Binder mutations against a TACK group methyltransferase type 11 domain-containing protein

Target sequence: MPAKDTETLAKWYDALSKNYDELYSEEQGKKHAKVLQLLHNKAFKLIVDVGCGTGKLLGLICSQGQVSLGVDLSSQMLIKAKHRTTNTGIQLVRADASHLPFQDQVADGVTSVSMTESGSVSEKHFNELSRIATKDATLIMTIFDDKDQTSWKQPDETKLELVASFSNRERLYLLDGAKHRVMASSESSALV

Starting binder: MKLVEITFHPGDVSLEGRYDVESNRIYLKTKISDKEKRKKLLKEARKVLKYFKKPVIEFIDDF

Predicted complex (target, then binder):
């Protein structure tokens, strides 16, 4: 049963966006600092921040020579992100994380931090992050331990490294590119 | 059928787009008719669109 459609989820996130930066500034700072530490000395051709919210983390990640792209379902968060990311070269996409508009294996960096809708992280969401990531990609994501996550299986634990835990049962994971595997089979096994 | 909304930031300018996944078309909203300004907008948009499935691109005045 589709409990919620894309429009309903977007309206819920829109209502939250007005208070997001005020309520989570210190905790978000700790998470963002850890993400930046994990990305230290890495260079990306394309990094995609799935669930970018108001663009705060993506603004810290962006750099010249890198395509930095934020994805969020909430129009109101993206309006704030647009203002925050003016003159940065950051690009913004409103899309459902379960149906990303990107090709297979194009992003060498993928972040998905504090996708905080109760029960919103799903197998489709993880499959899409894995699908768009290159085999050598760096993927950083958080997973909540609350009861709403019981409908979603955790990623293969042997490939994900738990690298930090935060309040409200949020865990931060790193998938190093050589250990990453696309969930869907790849037909491109060509040697060329 | 899903429409994907995109905002591109070519310099100080925002360019709004809607991408129709099934038809692989993107509609770029702009009232700018100047050919050289549109060429600059396309250059910035293509930095992102090359990671999509090479959509057919159309400029429109409004969605």
């Amino acid at each position: 049963m589709p409990a919620k459609d894309t429009e309903t989820l977007a309206k819920w996130y829109d209502a939250l966006s007005k208070n997001y930066d005020e309520l989570y500034s210190e905790e978000q700072g700790k998470k963002h600092a850890k993400v930046l530490q994990l990305l230290h000395n890495k260079a990306f051709k394309l990094i995609v921040d799935v669930g970018c919210g108001t663009g705060k983390l993506l603004g810290l990640i962006c750099s010249q020579g890198q395509v930095s792209l934020g994805v969020d379902l909430s129009s109101q968060m993206l309006i704030k992100a647009k203002h925050r990311t003016t003159n940065t070269g950051i690009q913004l996409v409103r899309a459902d994380a379960s149906h990303l508009p990107f090709q297979d294996q194009v992003a060498d960096g993928v972040t998905s931090v504090s996708m905080t809708e109760s029960g919103s992280v799903s197998e489709k969401h993880f499959n899409e992050l894995s699908r768009i990531a290159t085999k050598d990609a760096t993927l950083i994501m958080t997973i909540f331990d609350d009861k709403d996550q019981t409908s979603w299986k955790q990623p293969d634990e042997t490939k994900l490294e738990l690298v930090a835990s935060f309040s409200n049962r949020e865990r931060l994971y790193l998938l190093d590119g050589a250990k990453h595997r696309v969930m869907a089979s790849s037909e491109s096994s060509a040697l060329v | 059928m899903k429409l994907v909304e995109i905002t591109f930031h070519p310099g100080d300018v925002s360019l709004e787009g809607r991408y129709d996944v099934e038809s692989n078309r993107i509609y770029l909203k702009t009232k700018i008719s100047d050919k050289e300004k549109r060429k600059k907008l396309l250059k910035e948009a293509r930095k992102v669109l090359k990671y999509f499935k090479k959509p057919v691109i159309e400029f429109i005045d409004d969605f």

All structures and changes in binding described here are computed predictions, not measurements.

1. Q: The starting binder is the first working design. How does it fare with Y19P, F52W and K53L? A: Predicted binding is far weaker. Originally, binder Y19 rests on target P101, binder F52 meets target P101, F102 and Q103, and binder K53 grazes target Q103. The mutant cannot be placed reliably on the target. Proline may disrupt the binder's second strand, or tryptophan may be too bulky, but no single mutation can be blamed.

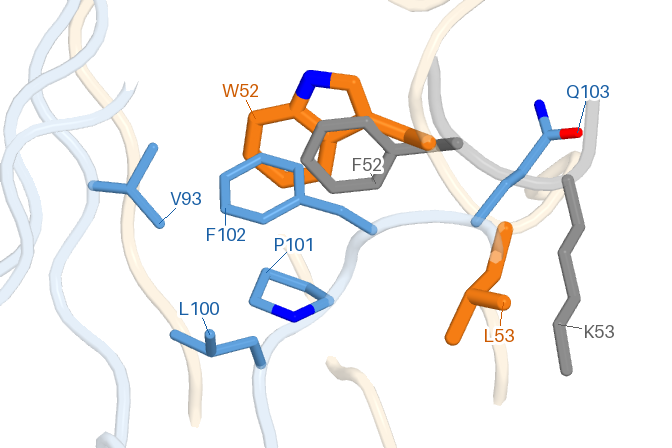
Binder F52W and K53L near target P101, F102 and Q103, with old side chains gray, new ones orange and target residues blue. Only one of the repeated predictions is pictured each time, with dashes for its possible hydrogen bonds; the description keeps to bonds found in a majority of the models.

2. Q: What does Y51E do in the binder's helix? A: The mutant comes out far behind in the prediction. The tyrosine lies against target L46, V67 and V106, while its backbone hydrogen-bonds to target Q103. With glutamate, no dependable complex emerges, probably because a charged group suits this hydrophobic patch poorly.

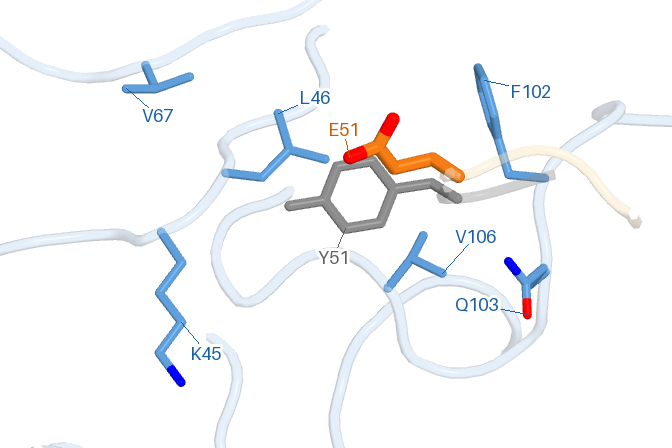
Binder Y51E beside target L46, V67, Q103 and V106.

3. Q: What follows from combining H9Q, E16L and K29T? A: Predicted binding is about the same, and the working design stays. Binder Q9 keeps the histidine's contacts with target K82 and Q91, adding hydrogen bonds to target T85 and the I90 backbone. Binder L16 gives up a salt bridge to target K82, and position 29 has no steady contact either way. Gain and loss may cancel.

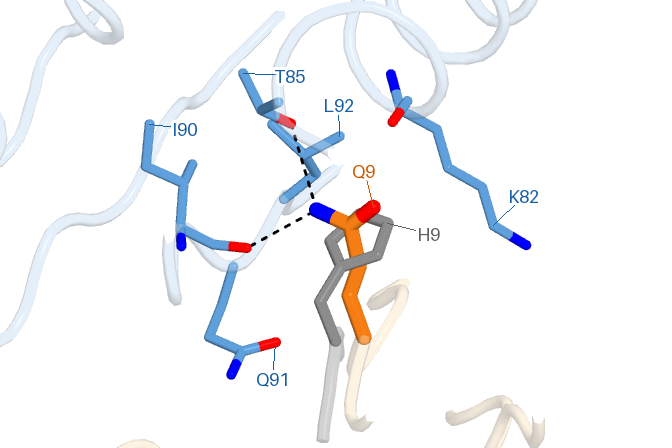
Binder H9Q among target K82, T85, I90 and Q91.

4. Q: How do E5A, G11A and Y51H fare together? A: The mutant is predicted to bind worse. In the binder's first strand, A5 still touches target R94 but loses the salt bridge and backbone hydrogen bond to it. Binder loop residue 11 stops brushing target N87, and binder H51 lacks the tyrosine's contact with target V67. Any of these losses could contribute.

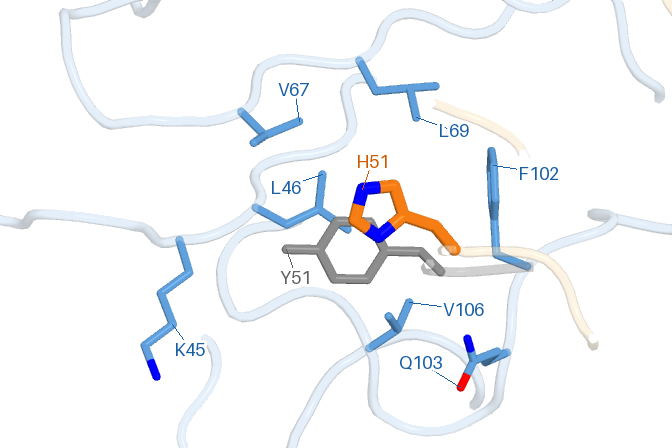
Binder Y51H with target L46, V67, Q103 and V106.

5. Q: What is the effect of E16P, in the binder's second strand? A: Predicted binding is weaker. The salt bridge to target K82 disappears, and binder V4 and T7 lose touch with target P101 and K82, although binder K53 gains contacts. Mutant 3 loses the same bridge at no net cost, so proline's poor fit in a strand may be part of the penalty.

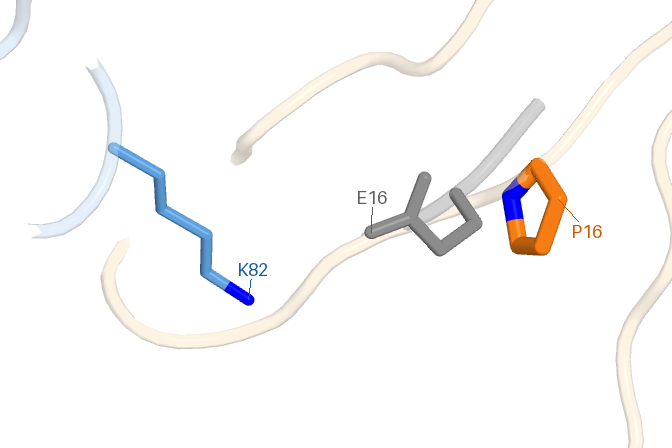
Binder E16P near target K82.

6. Q: How does Y51L compare with the working design? A: It comes out behind in the prediction. Leucine keeps contact with target L46 and V106 and adds target F102, but loses target V67 and one hydrogen bond to target Q103. Being hydrophobic seems insufficient without the tyrosine's reach.

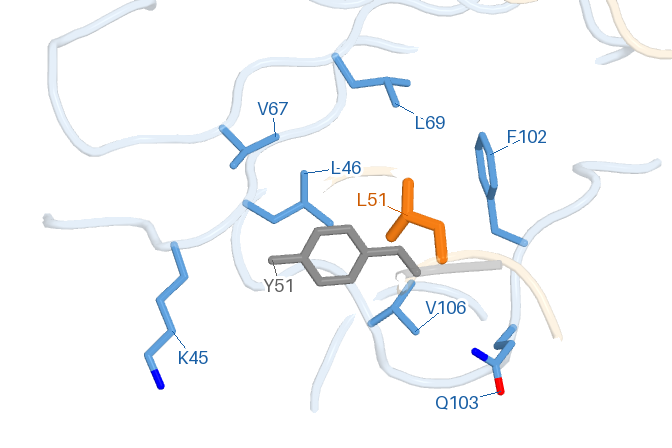
Binder Y51L amid target L46, V67, F102 and V106.

7. Q: What happens with Y51H alone? A: The mutant is predicted to bind far worse. Like leucine, histidine retains target L46 and V106 while losing V67 and one bond to Q103. Its greater polarity may explain the larger cost on this hydrophobic surface. The contacts do not clearly explain why mutant 4, which includes Y51H, suffers less.

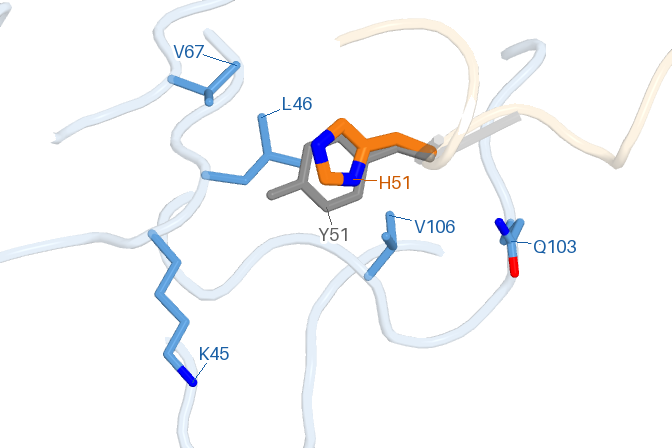
Binder Y51H beside target L46, V67 and V106.

8. Q: What does K53G do in the loop after the binder's helix? A: Predicted binding is stronger, and this mutant becomes the working design. Lysine and glycine both merely graze target Q103. The change appears next door, where binder F52 gains contact with target L69 and releases its backbone hydrogen bond to target Q103. Glycine's flexibility may let the ring settle more snugly.

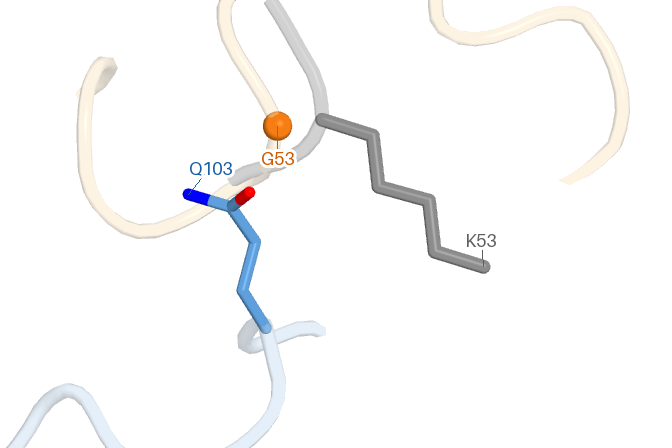
Binder K53G next to target Q103.

9. Q: With K53G in place, what does H9Q do by itself? A: It comes out ahead in the prediction and joins the working design. This first-strand position keeps its backbone hydrogen bond to target Q91 and trades contact with target K82 for hydrogen bonds to target T85 and the I90 backbone. Glutamine's flexible amide appears to suit these polar groups, outweighing a bond lost between binder K50 and target Q103.

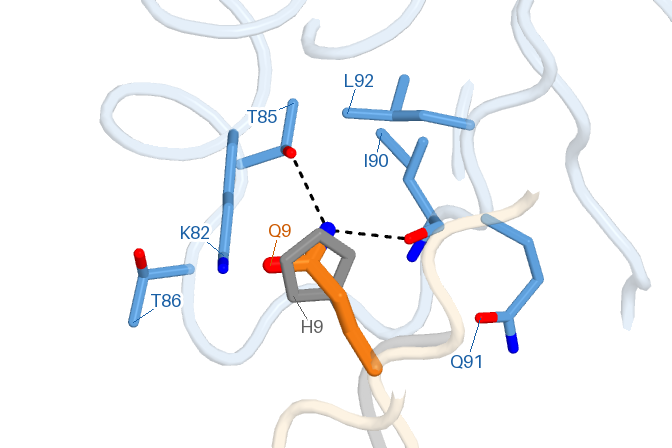
Binder H9Q with target K82, T85, I90 and Q91.

10. Q: How does I6L fare in the binder's first strand? A: Predicted binding is far weaker. Both side chains sit against target V93. Elsewhere, binder E16 loses its salt bridge to target K82, while binder K50 regains its bond to target Q103. These contacts hardly explain so large a drop, though isoleucine's branching near the backbone may support the strand better.

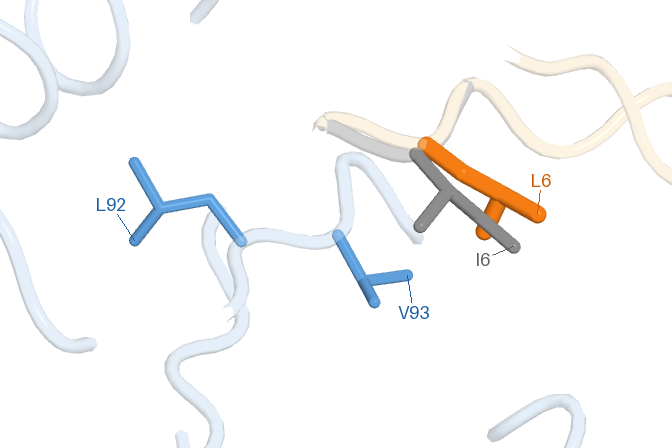
Binder I6L alongside target L92 and V93.

11. Q: What comes of Y19E, in the binder's second strand? A: The mutant falls far behind in the prediction. Tyrosine lies against target P101, whereas glutamate scarcely reaches it, and the bridge from binder E16 to target K82 also goes. Aromatic rings stack well on proline, which a charged side chain probably cannot imitate.

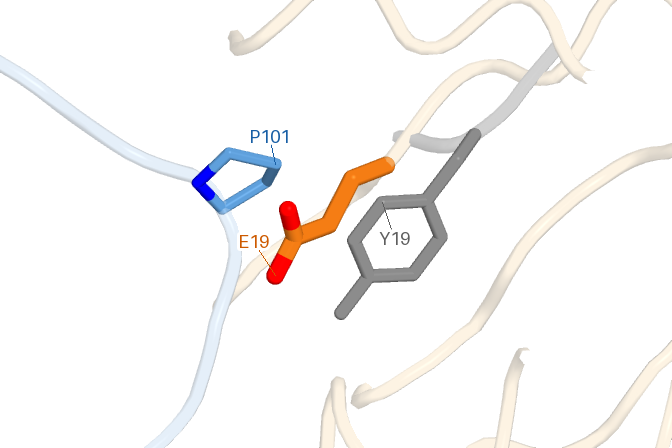
Binder Y19E beside target P101.

12. Q: What is the result of E16Q, Y51S and F52I together? A: The mutant is predicted to bind far worse. No trustworthy bound arrangement is found. The mutations remove the charge paired with target K82 and both rings that cover target L46, V67, V106, P101 and F102. Lost hydrophobic coverage is a plausible cause, but the effects cannot be separated.

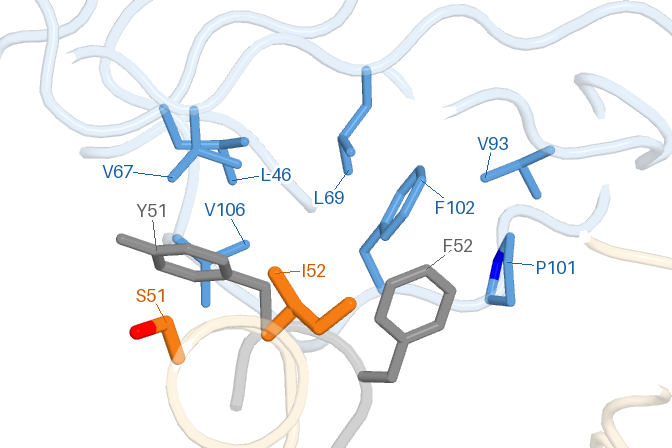
Binder Y51S and F52I, overlaid on the working design's pose, near target L46, V67, P101 and F102.

13. Q: What about E16D, K50N and F52Y? A: Predicted binding is much weaker. Binder D16 keeps the salt bridge to target K82, and binder residue 50 still only skims target Q103. Binder Y52 retains target P101 and F102 and adds a hydrogen bond to target Q91. However, binder Q9 and V48 lose their contacts with that glutamine, and binder Y51 shifts from target V67 to L69. The new hydroxyl may unsettle its neighbors, though it is not tested alone.

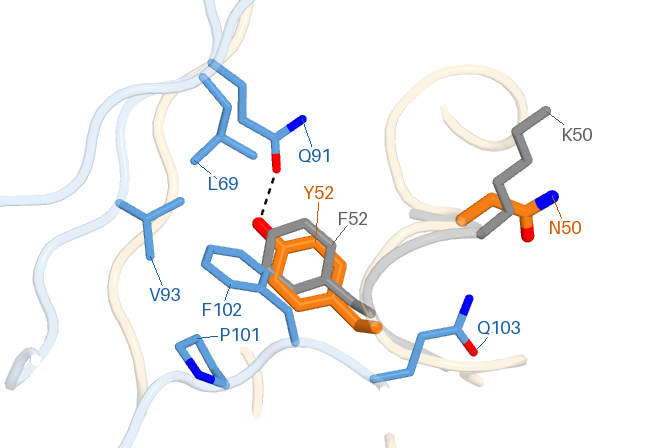
Binder F52Y and K50N near target Q91, P101, F102 and Q103.

14. Q: How does F52R affect the working design? A: It comes out far behind in the prediction. Phenylalanine nestles against target P101 and F102, while arginine makes only glancing contact with that loop. Binder Y51 also loses target L46, and binder S14 loses a hydrogen bond to target K82. A flexible, charged side chain seems a poor match for this nonpolar site.

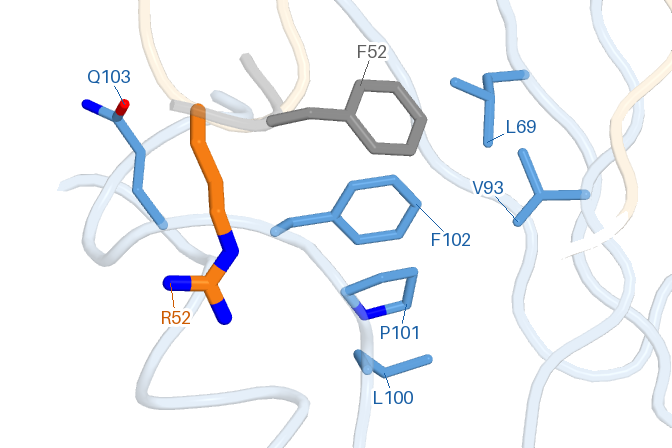
Binder F52R among target L69, V93, P101 and F102.

15. Q: What does I6E do? A: The mutant is predicted to bind much worse. Isoleucine rests on target V93, between binder E5 and T7, whose backbones pair with target R94 and L92. With glutamate, the binder's placement becomes uncertain. Burying a charge against valine likely undermines this strand pairing.

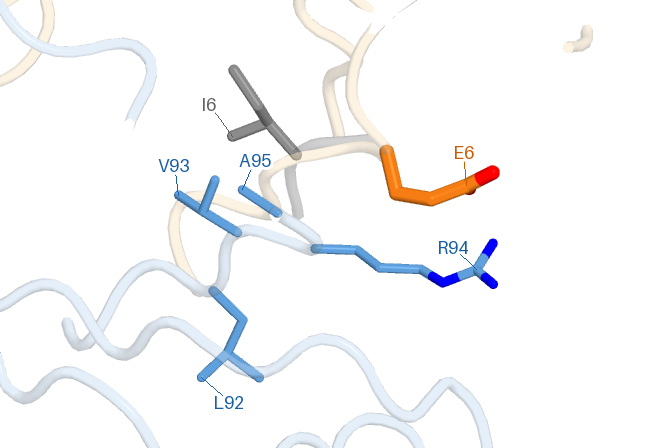
Binder I6E, overlaid on the working design's pose, beside target L92, V93, R94 and A95.

16. Q: How do P10L, S14E and K29R fare together? A: Predicted binding is stronger, and all three enter the working design. In the binder's second strand, E14 lies along target K82 and replaces serine's hydrogen bond with a salt bridge. Binder L10 just brushes target Q91, binder R29 has no steady contact, and binder Q9 gains contacts with target G89 and the T85 backbone. The charge pair plausibly helps, but no mutation can be credited alone.

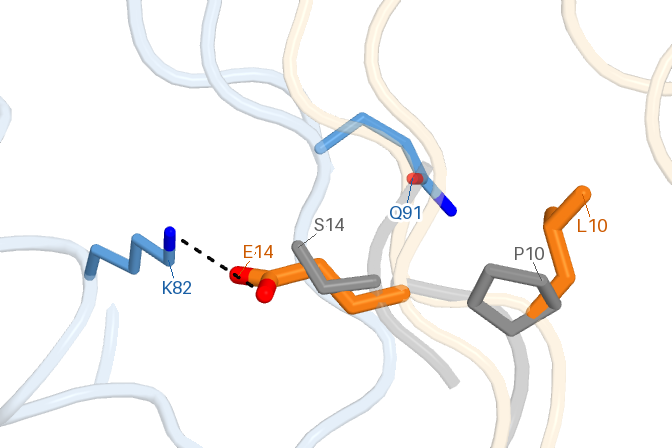
Binder S14E and P10L with target K82 and Q91.

The best design overall carries H9Q, P10L, S14E, K29R and K53G, and is predicted to bind far better than the starting binder, with a confidently modelled interface.

Final sequence: MKLVEITFQLGDVELEGRYDVESNRIYLRTKISDKEKRKKLLKEARKVLKYFGKPVIEFIDDF

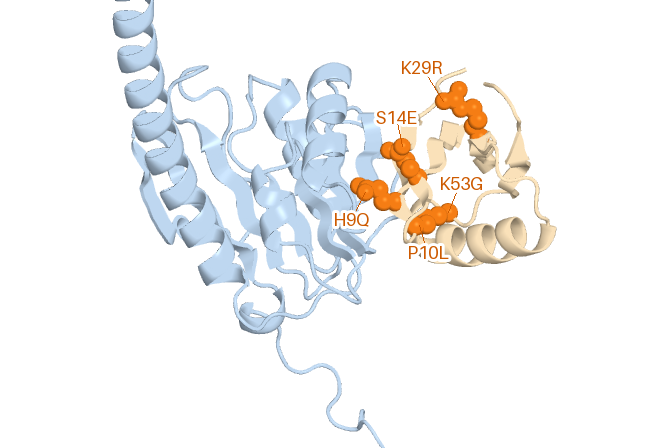
The whole final complex, with the target pale blue, the binder pale orange and side chains that differ from the start as orange spheres.

The predictions favor a binder strand that pairs with target L92 and R94, with binder I6 against target V93 and binder E5 forming a salt bridge to target R94. Aromatic rings cover the nearby hydrophobic surface: binder Y51 on target L46, V67 and V106, binder F52 on target L69, V93, P101 and F102, and binder Y19 on target P101. Glycine is preferred to lysine at binder position 53.

On the polar side, the predictions favor glutamine at binder position 9, hydrogen-bonding to the target stretch from T85 to Q91, and possibly an acidic partner for target K82, a role that passes from binder E16 to E14. They disfavor charged replacements at binder positions 6, 19, 51 and 52, smaller side chains at 51, and proline in the second strand. Even a swap as mild as I6L carries a large predicted cost, so shape appears to matter alongside hydrophobicity.